Fitting a nanobody to a metal-sulfur cluster biosynthetic enzyme

A surface that mixes oily and charged groups poses a chemical problem: a binder must cover the first without stripping water from the second and offering nothing in return. The site on this target, a metal-sulfur cluster biosynthetic enzyme from Actinomycetota, is such a surface, made largely of loops that set acidic side chains among hydrophobic ones. All structures and binding effects described here were computed and would need to be confirmed by experiment.

Target sequence: MSTTSMSIEEEIRTAAGSVPDPEIRKTMAQLGMIDEVELREGGNAIIRYHLTSPLCPSPFAISIGKEIRRRVELVEGVTRATVEIRDHFIAKDIAAKVNEVEIAKDAPPWL

Starting nanobody: QVQLVESGGGLVQAGGSLRLSCAASGIVSSLSAMGWYRQAPGKERELVAGIDLDTDITYYADSVKGRFTISRDNAKNTVYLQMNSLKPEDTAVYYCAAQNRFSPHGQYWGQGTQVTVSS

Predicted complex (target, then binder):
């Protein structure tokens, strides 16, 4: 039972914002790096974020984006999250990696 | 650990061309990307063109697509910006930037070179 009345969008923003920066001891929320949070029909969340530089190395940008997706998908009422980086010079390639569907490790080999 | 030296700026008439050069020295293997930013008076610095040093994937701001070309010469550790069909709105200080592969907040900057396009 929650003692706080938060909307699902507020819970999504909190989850996304909780992701720490890998180099600075601050979260994405503390750095002001979560730009947009939307919840669409069917529990489809859309999150847009940015980093300090549009040239940020892609492994860091992907890692942050994947962690945002993971935490947002744990929010009750969210069925999937689509996470997109803004203002990055290879934003489309990063988004493709962040949102890729991974085959479960324990999936039967015939799948 | 990395130093960037820009050259090639100047005054040119609208429709003209310029080629900017950015020579990188120091521990250049630590770089993952290089690019050109510009800043016009009263405006924020914006990324104009970039290149991923591992894949050669390039990026261009919409305002310069088809007119500007970023390229590099690995033997000289130099990145170039070929600027064609220049417009007065391209007038700005152009900065070379490079990104440290291992530090998301680690960027190196050149001193800037003025490009002025007269109408």
């Amino acid at each position: 039972m929650s003692t706080t009345s938060m909307s699902i969008e507020e819970e999504i923003r909190t989850a996304a914002g909780s992701v720490p920066d890998p180099e600075i001891r601050k979260t994405m929320a503390q750095l002001g790096m979560i730009d947009e949070v939307e919840l669409r029909e069917g529990g489809n969340a859309i999150i847009r974020y940015h980093l300090t530089s549009p040239l940020c190395p892609s492994p860091f940008a992907i890692s942050i984006g994947k962690e945002i997706r993971r935490r947002v998908e744990l929010v009750e009422g969210v069925t999937r999250a689509t996470v997109e980086i803004r203002d990055h010079f290879i934003a489309k390639d990063i988004a493709a990696k962040v949102n890729e569907v991974e085959i479960a490790k324990d999936a039967p080999p015939w799948l | 650990q990395v130093q960037l030296v820009e050259s090639g700026g100047g005054l040119v008439q609208a429709g003209g061309s310029l080629r900017l050069s950015c020579a990188a020295s120091g521990i250049v293997s630590s770089l993952s990307a290089m690019g050109w930013y510009r800043q016009a008076p009263g405006k924020e610095r914006e990324l104009v063109a970039g290149i991923d040093l591992d894949t050669d994937i390039t990026y261009y701001a919409d305002s310069v697509k088809g007119r500007f070309t970023i390229s590099r010469d690995n033997a000289k550790n130099t990145v170039y910006l070929q600027m064609n069909s220049l417009k007065p709105e391209d007038t700005a200080v152009y900065y070379c930037a490079a990104q440290n592969r291992f530090s998301p907040h680690g960027q190196y900057w050149g001193q800037g070179t003025q490009v002025t396009v007269s109408s």

Residues are numbered sequentially along each chain, without an antibody numbering scheme. At the start, the binder's framework and its first two binding loops, CDR1 and CDR2, lay against target Pro54, Leu55, Phe89 and Ile90, while CDR3 reached the acidic Asp21 and Glu23. Each round mutated the running best, initially this design, and was compared with it.

Round 1. Ser32Gly removed a CDR1 side chain that only grazed target Pro57. The mutation was predicted to diminish binding and was dropped. The variant could not be placed reliably on the target, perhaps because the serine helped to hold its loop in shape.

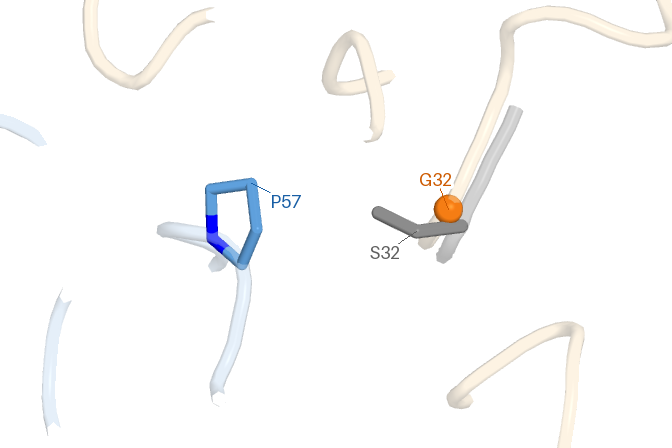
Ser32Gly beside target Pro57, with the old side chain gray, the new one orange and target residues blue, as in all close-ups. Each close-up shows one of several predicted models, with close polar atoms joined by dashes; only those that persist from model to model count as bonds in the text.

Round 2. Tyr59Phe took the hydroxyl off a CDR2 ring that rested against target Phe89. Predicted binding was essentially unchanged, so the tyrosine stayed. Phenylalanine made the same contact, suggesting that the hydroxyl contributed little.

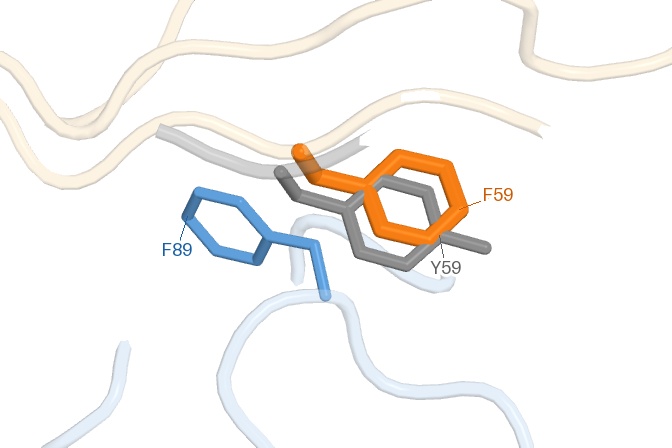
Tyr59Phe beside target Phe89.

Round 3. Gly50Tyr put a large ring at a CDR2 position that had only brushed target Phe89. This was predicted to diminish binding and was discarded. No dependable model of the complex emerged, and the glycine may have marked a spot with little spare room.

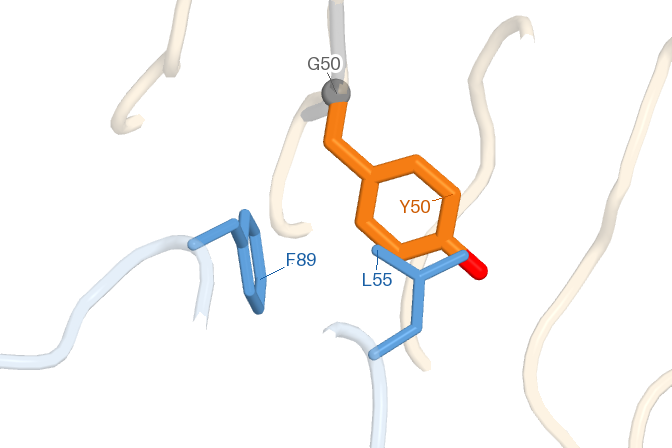
Gly50Tyr, with the variant laid onto the earlier design's pose, near target Leu55 and Phe89.

Round 4. Gly50Met, at the same spot near target Phe89, came with Pro104Tyr in CDR3, where the proline lay against target Glu23 and Phe60. Together they were predicted to diminish binding, and neither was kept. The binding pose became uncertain, and the loss could not be assigned to either mutation.

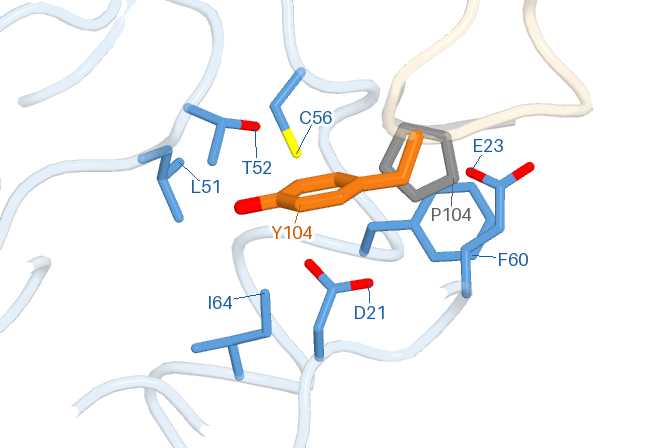
Pro104Tyr among target Asp21, Glu23, Leu51, Thr52, Cys56, Phe60 and Ile64.

Round 5. Ser32Ala replaced the serine at the edge of target Pro57 with a residue lacking only its hydroxyl. The calculations predicted diminished binding, so serine remained. Again the pose was unreliable. Since alanine and glycine both lack the hydroxyl, that group may have mattered, although the faint target contact did not explain how.

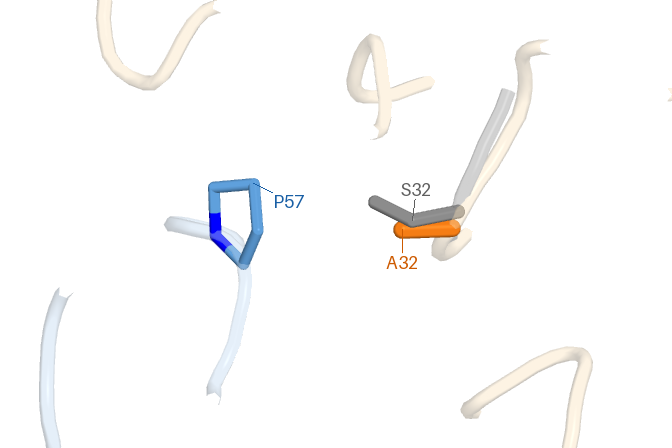
Ser32Ala beside target Pro57.

Round 6. Gly50Leu placed a branched hydrophobic side chain where glycine had skimmed target Phe89. It was predicted to diminish binding and was set aside. The complex could not be modelled with confidence. Leucine ordinarily suits an aromatic neighbor, so size was a likelier obstacle than chemistry.

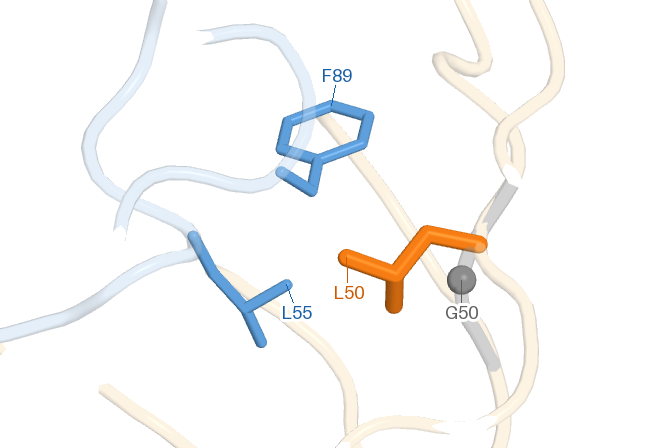
Gly50Leu near target Leu55 and Phe89.

Round 7. Gly50His offered a polar ring in place of the same marginal contact with target Phe89. Binding was predicted to diminish, and glycine was retained. The pose was again unsettled. Polar and nonpolar replacements had now fared alike, which pointed to crowding or to a backbone shape that favors glycine.

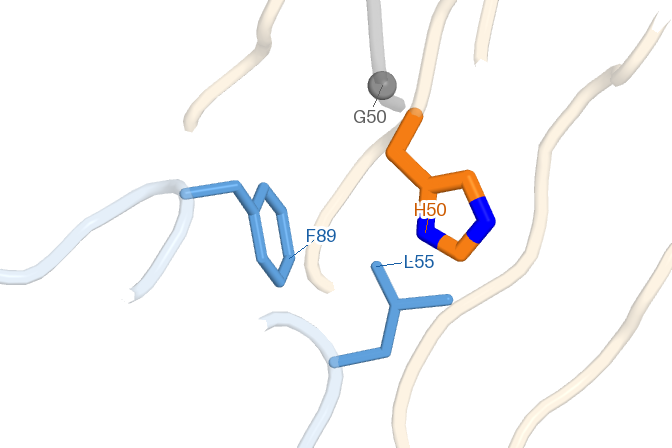
Gly50His near target Leu55 and Phe89.

Round 8. Tyr59Arg exchanged the ring on target Phe89 for a long, charged side chain, while Phe102Ile altered a CDR3 residue that hardly reached target Phe60. The pair was predicted to diminish binding and went no further. With no trustworthy pose and neither mutation tested alone, the cause remained open.

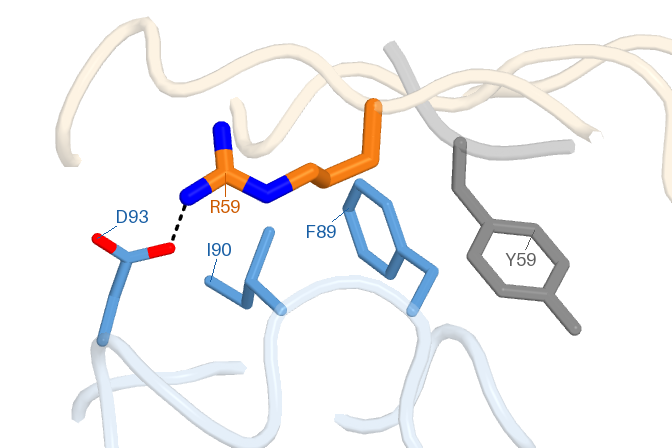
Tyr59Arg near target Phe89, Ile90 and Asp93.

Round 9. Arg101Leu removed a positive charge from CDR3, at a residue only lightly touching target Pro57 and Phe60. The mutation was predicted to diminish binding, so arginine stayed. The variant had no well-defined placement. Those slight contacts did not explain the loss, though arginine may have supported the loop or complemented the acidic target from a distance.

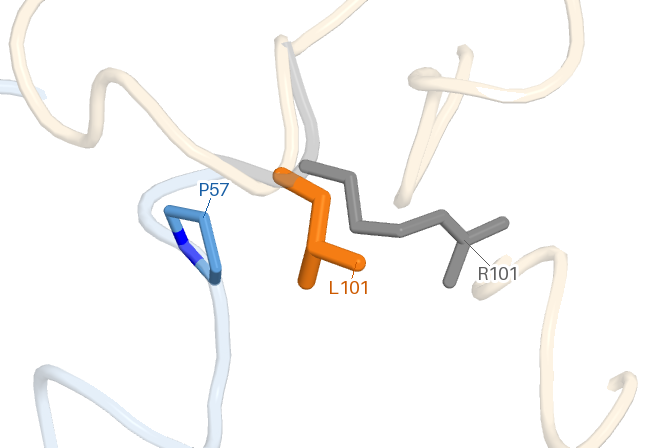
Arg101Leu beside target Pro57.

Round 10. Tyr59Ser swapped the CDR2 ring lying on target Phe89 for a short polar side chain. This was predicted to boost binding, and the variant became the running best. Serine kept contact with Phe89 and added a hydrogen bond to its backbone. The bond may have helped, as may the removal of bulk, which could have let the surfaces settle closer.

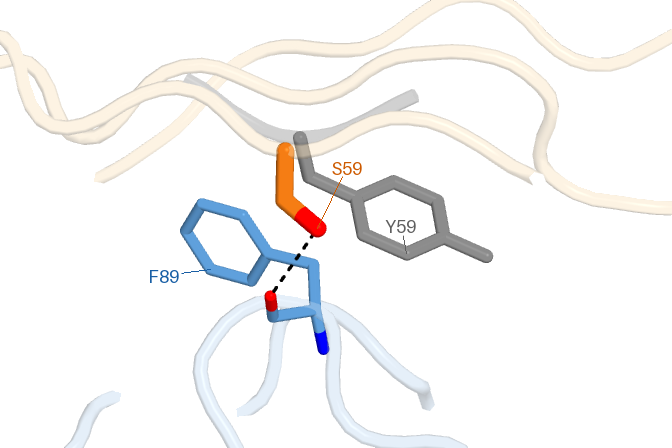
Tyr59Ser beside target Phe89.

Round 11. Gly35Phe enlarged a CDR1 residue just touching target Leu55, and Pro104Leu replaced the proline on target Glu23 and Phe60. The combination was predicted to diminish binding and was not carried forward. Phe35 packed against target Leu55 and Phe89, while Leu104 met Glu23, Cys56 and Pro57 and formed a backbone hydrogen bond to Glu23. Binder Ser32 and Asp52 also gained contacts, but Ala33 lost target Leu55, and framework residues Tyr37 and Leu47 lost target Pro54. The added bulk may have shifted the binder off that hydrophobic support, though the two mutations could not be separated.

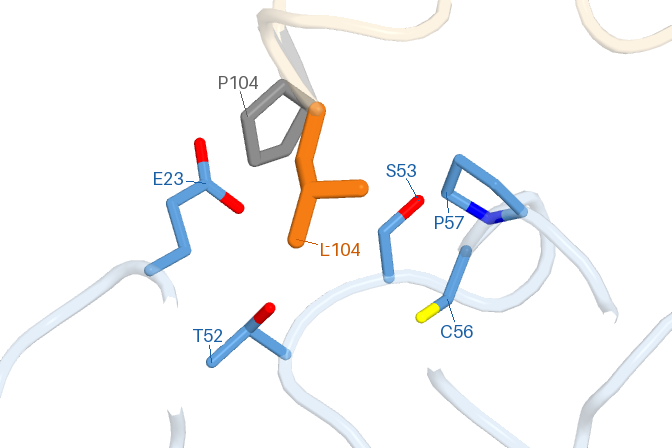
Pro104Leu, with the old binder laid onto the new pose, near target Glu23, Thr52, Ser53, Cys56 and Pro57.

Round 12. Ala33Gly removed a CDR1 methyl group that now lay against target Leu55 and Phe89, and Gly50Arg added a long cation at the fringe of Phe89. The pair was predicted to diminish binding sharply and was dropped. No credible pose remained. Losing a hydrophobic contact and forcing a charge into a tight, oily spot could both have contributed.

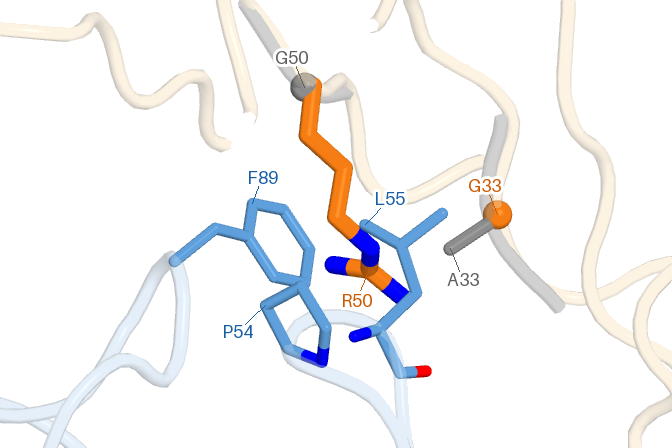
Gly50Arg and Ala33Gly, with the variant laid onto the earlier design's pose, near target Pro54, Leu55 and Phe89.

Round 13. Ser59Gly removed the serine that touched target Phe89 and bonded to its backbone. Alongside it, His105Arg replaced a CDR3 histidine that hydrogen-bonded to target Asp21 and Thr52 and nestled against Glu23 and Ile24. The pair was predicted to boost binding greatly, giving a new running best. Arg105 formed salt bridges with both Asp21 and Glu23, kept a backbone hydrogen bond to Glu23 and still packed against Ile24 and Thr52. Gly59 scarcely reached Phe89, binder Ile57 regained contact with target Ile90, and binder Ala33 lost Leu55. Arginine, charged far more reliably than histidine, plausibly suited the two acids, but neither mutation was tested alone. The serine's hydrogen bond was evidently dispensable in this combination.

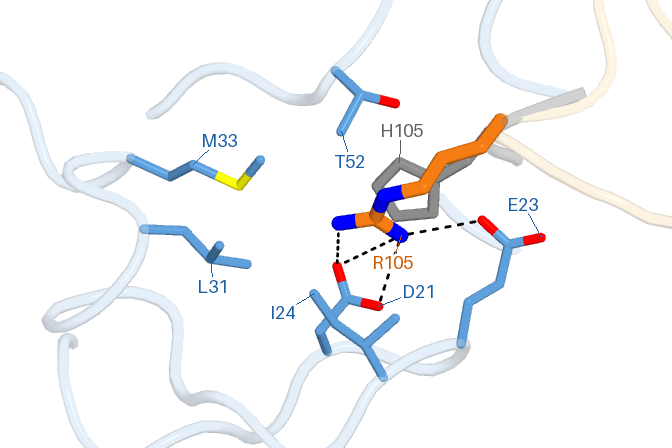
His105Arg among target Asp21, Glu23, Ile24, Leu31, Met33 and Thr52.

Round 14. Pro104Met replaced the rigid CDR3 residue then touching target Glu23, Cys56 and Phe60. Binding was predicted to get a boost, and this variant took over as the running best. Methionine kept those neighbors, reached target Pro22, Leu51, Thr52 and Ile64, and made backbone hydrogen bonds to Glu23 and Thr52. Binder Arg105 gave up its packing and backbone bond with Glu23 but kept the salt bridge. The flexible chain probably filled a largely hydrophobic pocket, and replacing proline also freed a backbone NH. Tyrosine and leucine had been tried here only alongside other mutations, so their own fit remained unknown.

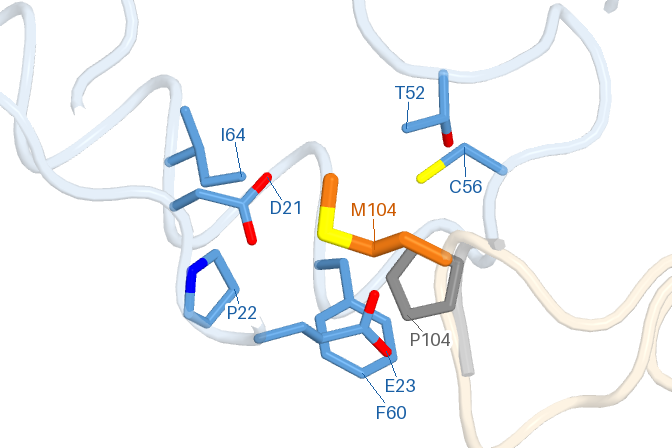
Pro104Met among target Asp21, Pro22, Glu23, Thr52, Cys56, Phe60 and Ile64.

Round 15. Ile57Leu reshaped a CDR2 side chain lying against target Ile90 and Asp93, while Gln107Glu charged a CDR3 residue hydrogen-bonded to target Ser53. Together they were predicted to boost binding, and both entered the running best. Leu57 retained only the Asp93 contact, and Glu107 kept the bond to Ser53. A carboxylate may accept that bond more strongly than an amide, but the contacts did not clearly explain the gain or show which mutation supplied it.

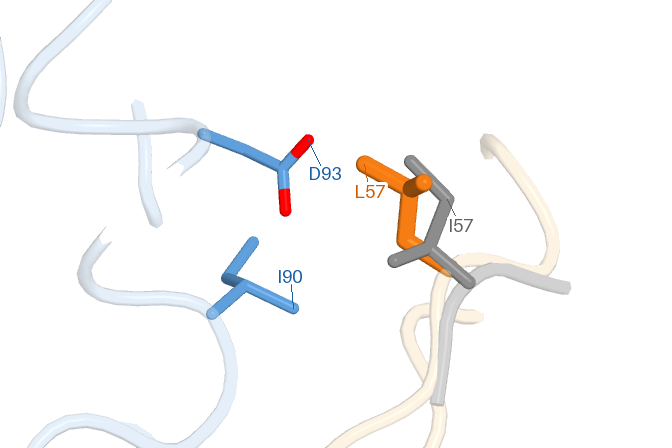
Ile57Leu near target Ile90 and Asp93.

Round 16. Gln99Thr shortened a CDR3 side chain resting on target Leu55 and Pro57. It was predicted to leave binding about the same, so glutamine stayed. Threonine kept both contacts and hydrogen-bonded to the Leu55 backbone, while binder Ser32 gained contact with target Pro57 and binder Asp52 bonded to target Ser58. The new hydrogen bonds may only have repaid the cost of displacing water.

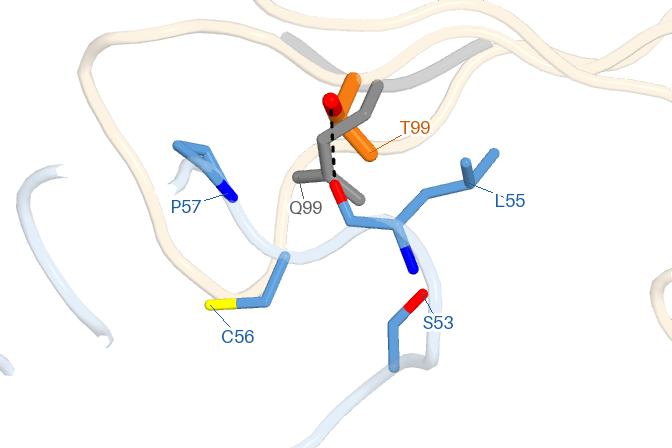
Gln99Thr near target Ser53, Leu55, Cys56 and Pro57.

The best design overall came from round 15 and differed from the start by Ile57Leu, Tyr59Gly, Pro104Met, His105Arg and Gln107Glu. It was predicted to bind far better than the starting nanobody, with a confidently modelled interface.

Final nanobody: QVQLVESGGGLVQAGGSLRLSCAASGIVSSLSAMGWYRQAPGKERELVAGIDLDTDLTGYADSVKGRFTISRDNAKNTVYLQMNSLKPEDTAVYYCAAQNRFSMRGEYWGQGTQVTVSS

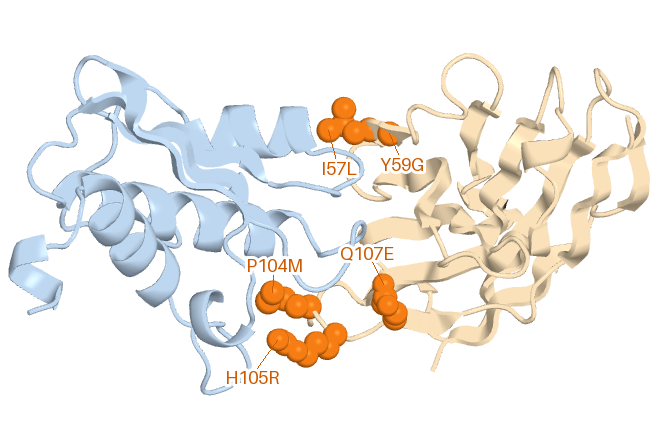
The whole final complex, with the target pale blue, the binder pale orange and the side chains that differ from the start shown as orange spheres.

For this target, the predictions favored a CDR3 that served both kinds of chemistry. That meant a flexible hydrophobic residue at binder position 104, reaching target Leu51, Cys56, Phe60 and Ile64, beside an arginine at 105 pairing with target Asp21 and Glu23. Binder Ser103 added a hydrogen bond to target Glu23, and Glu107 one to target Ser53. Around target Pro54, Leu55, Pro57 and Phe89, binder Ala33, Leu47, Asp52 and Gln99 supplied the packing, with Leu57 against target Asp93 and a small residue preferred at binder position 59.

The predictions argued against enlarging binder Gly50, removing the hydroxyl of Ser32 or replacing Arg101 with leucine, even though all three hardly touched the target. Bulk at binder position 35 was also suspect, although it was tried only in a pair.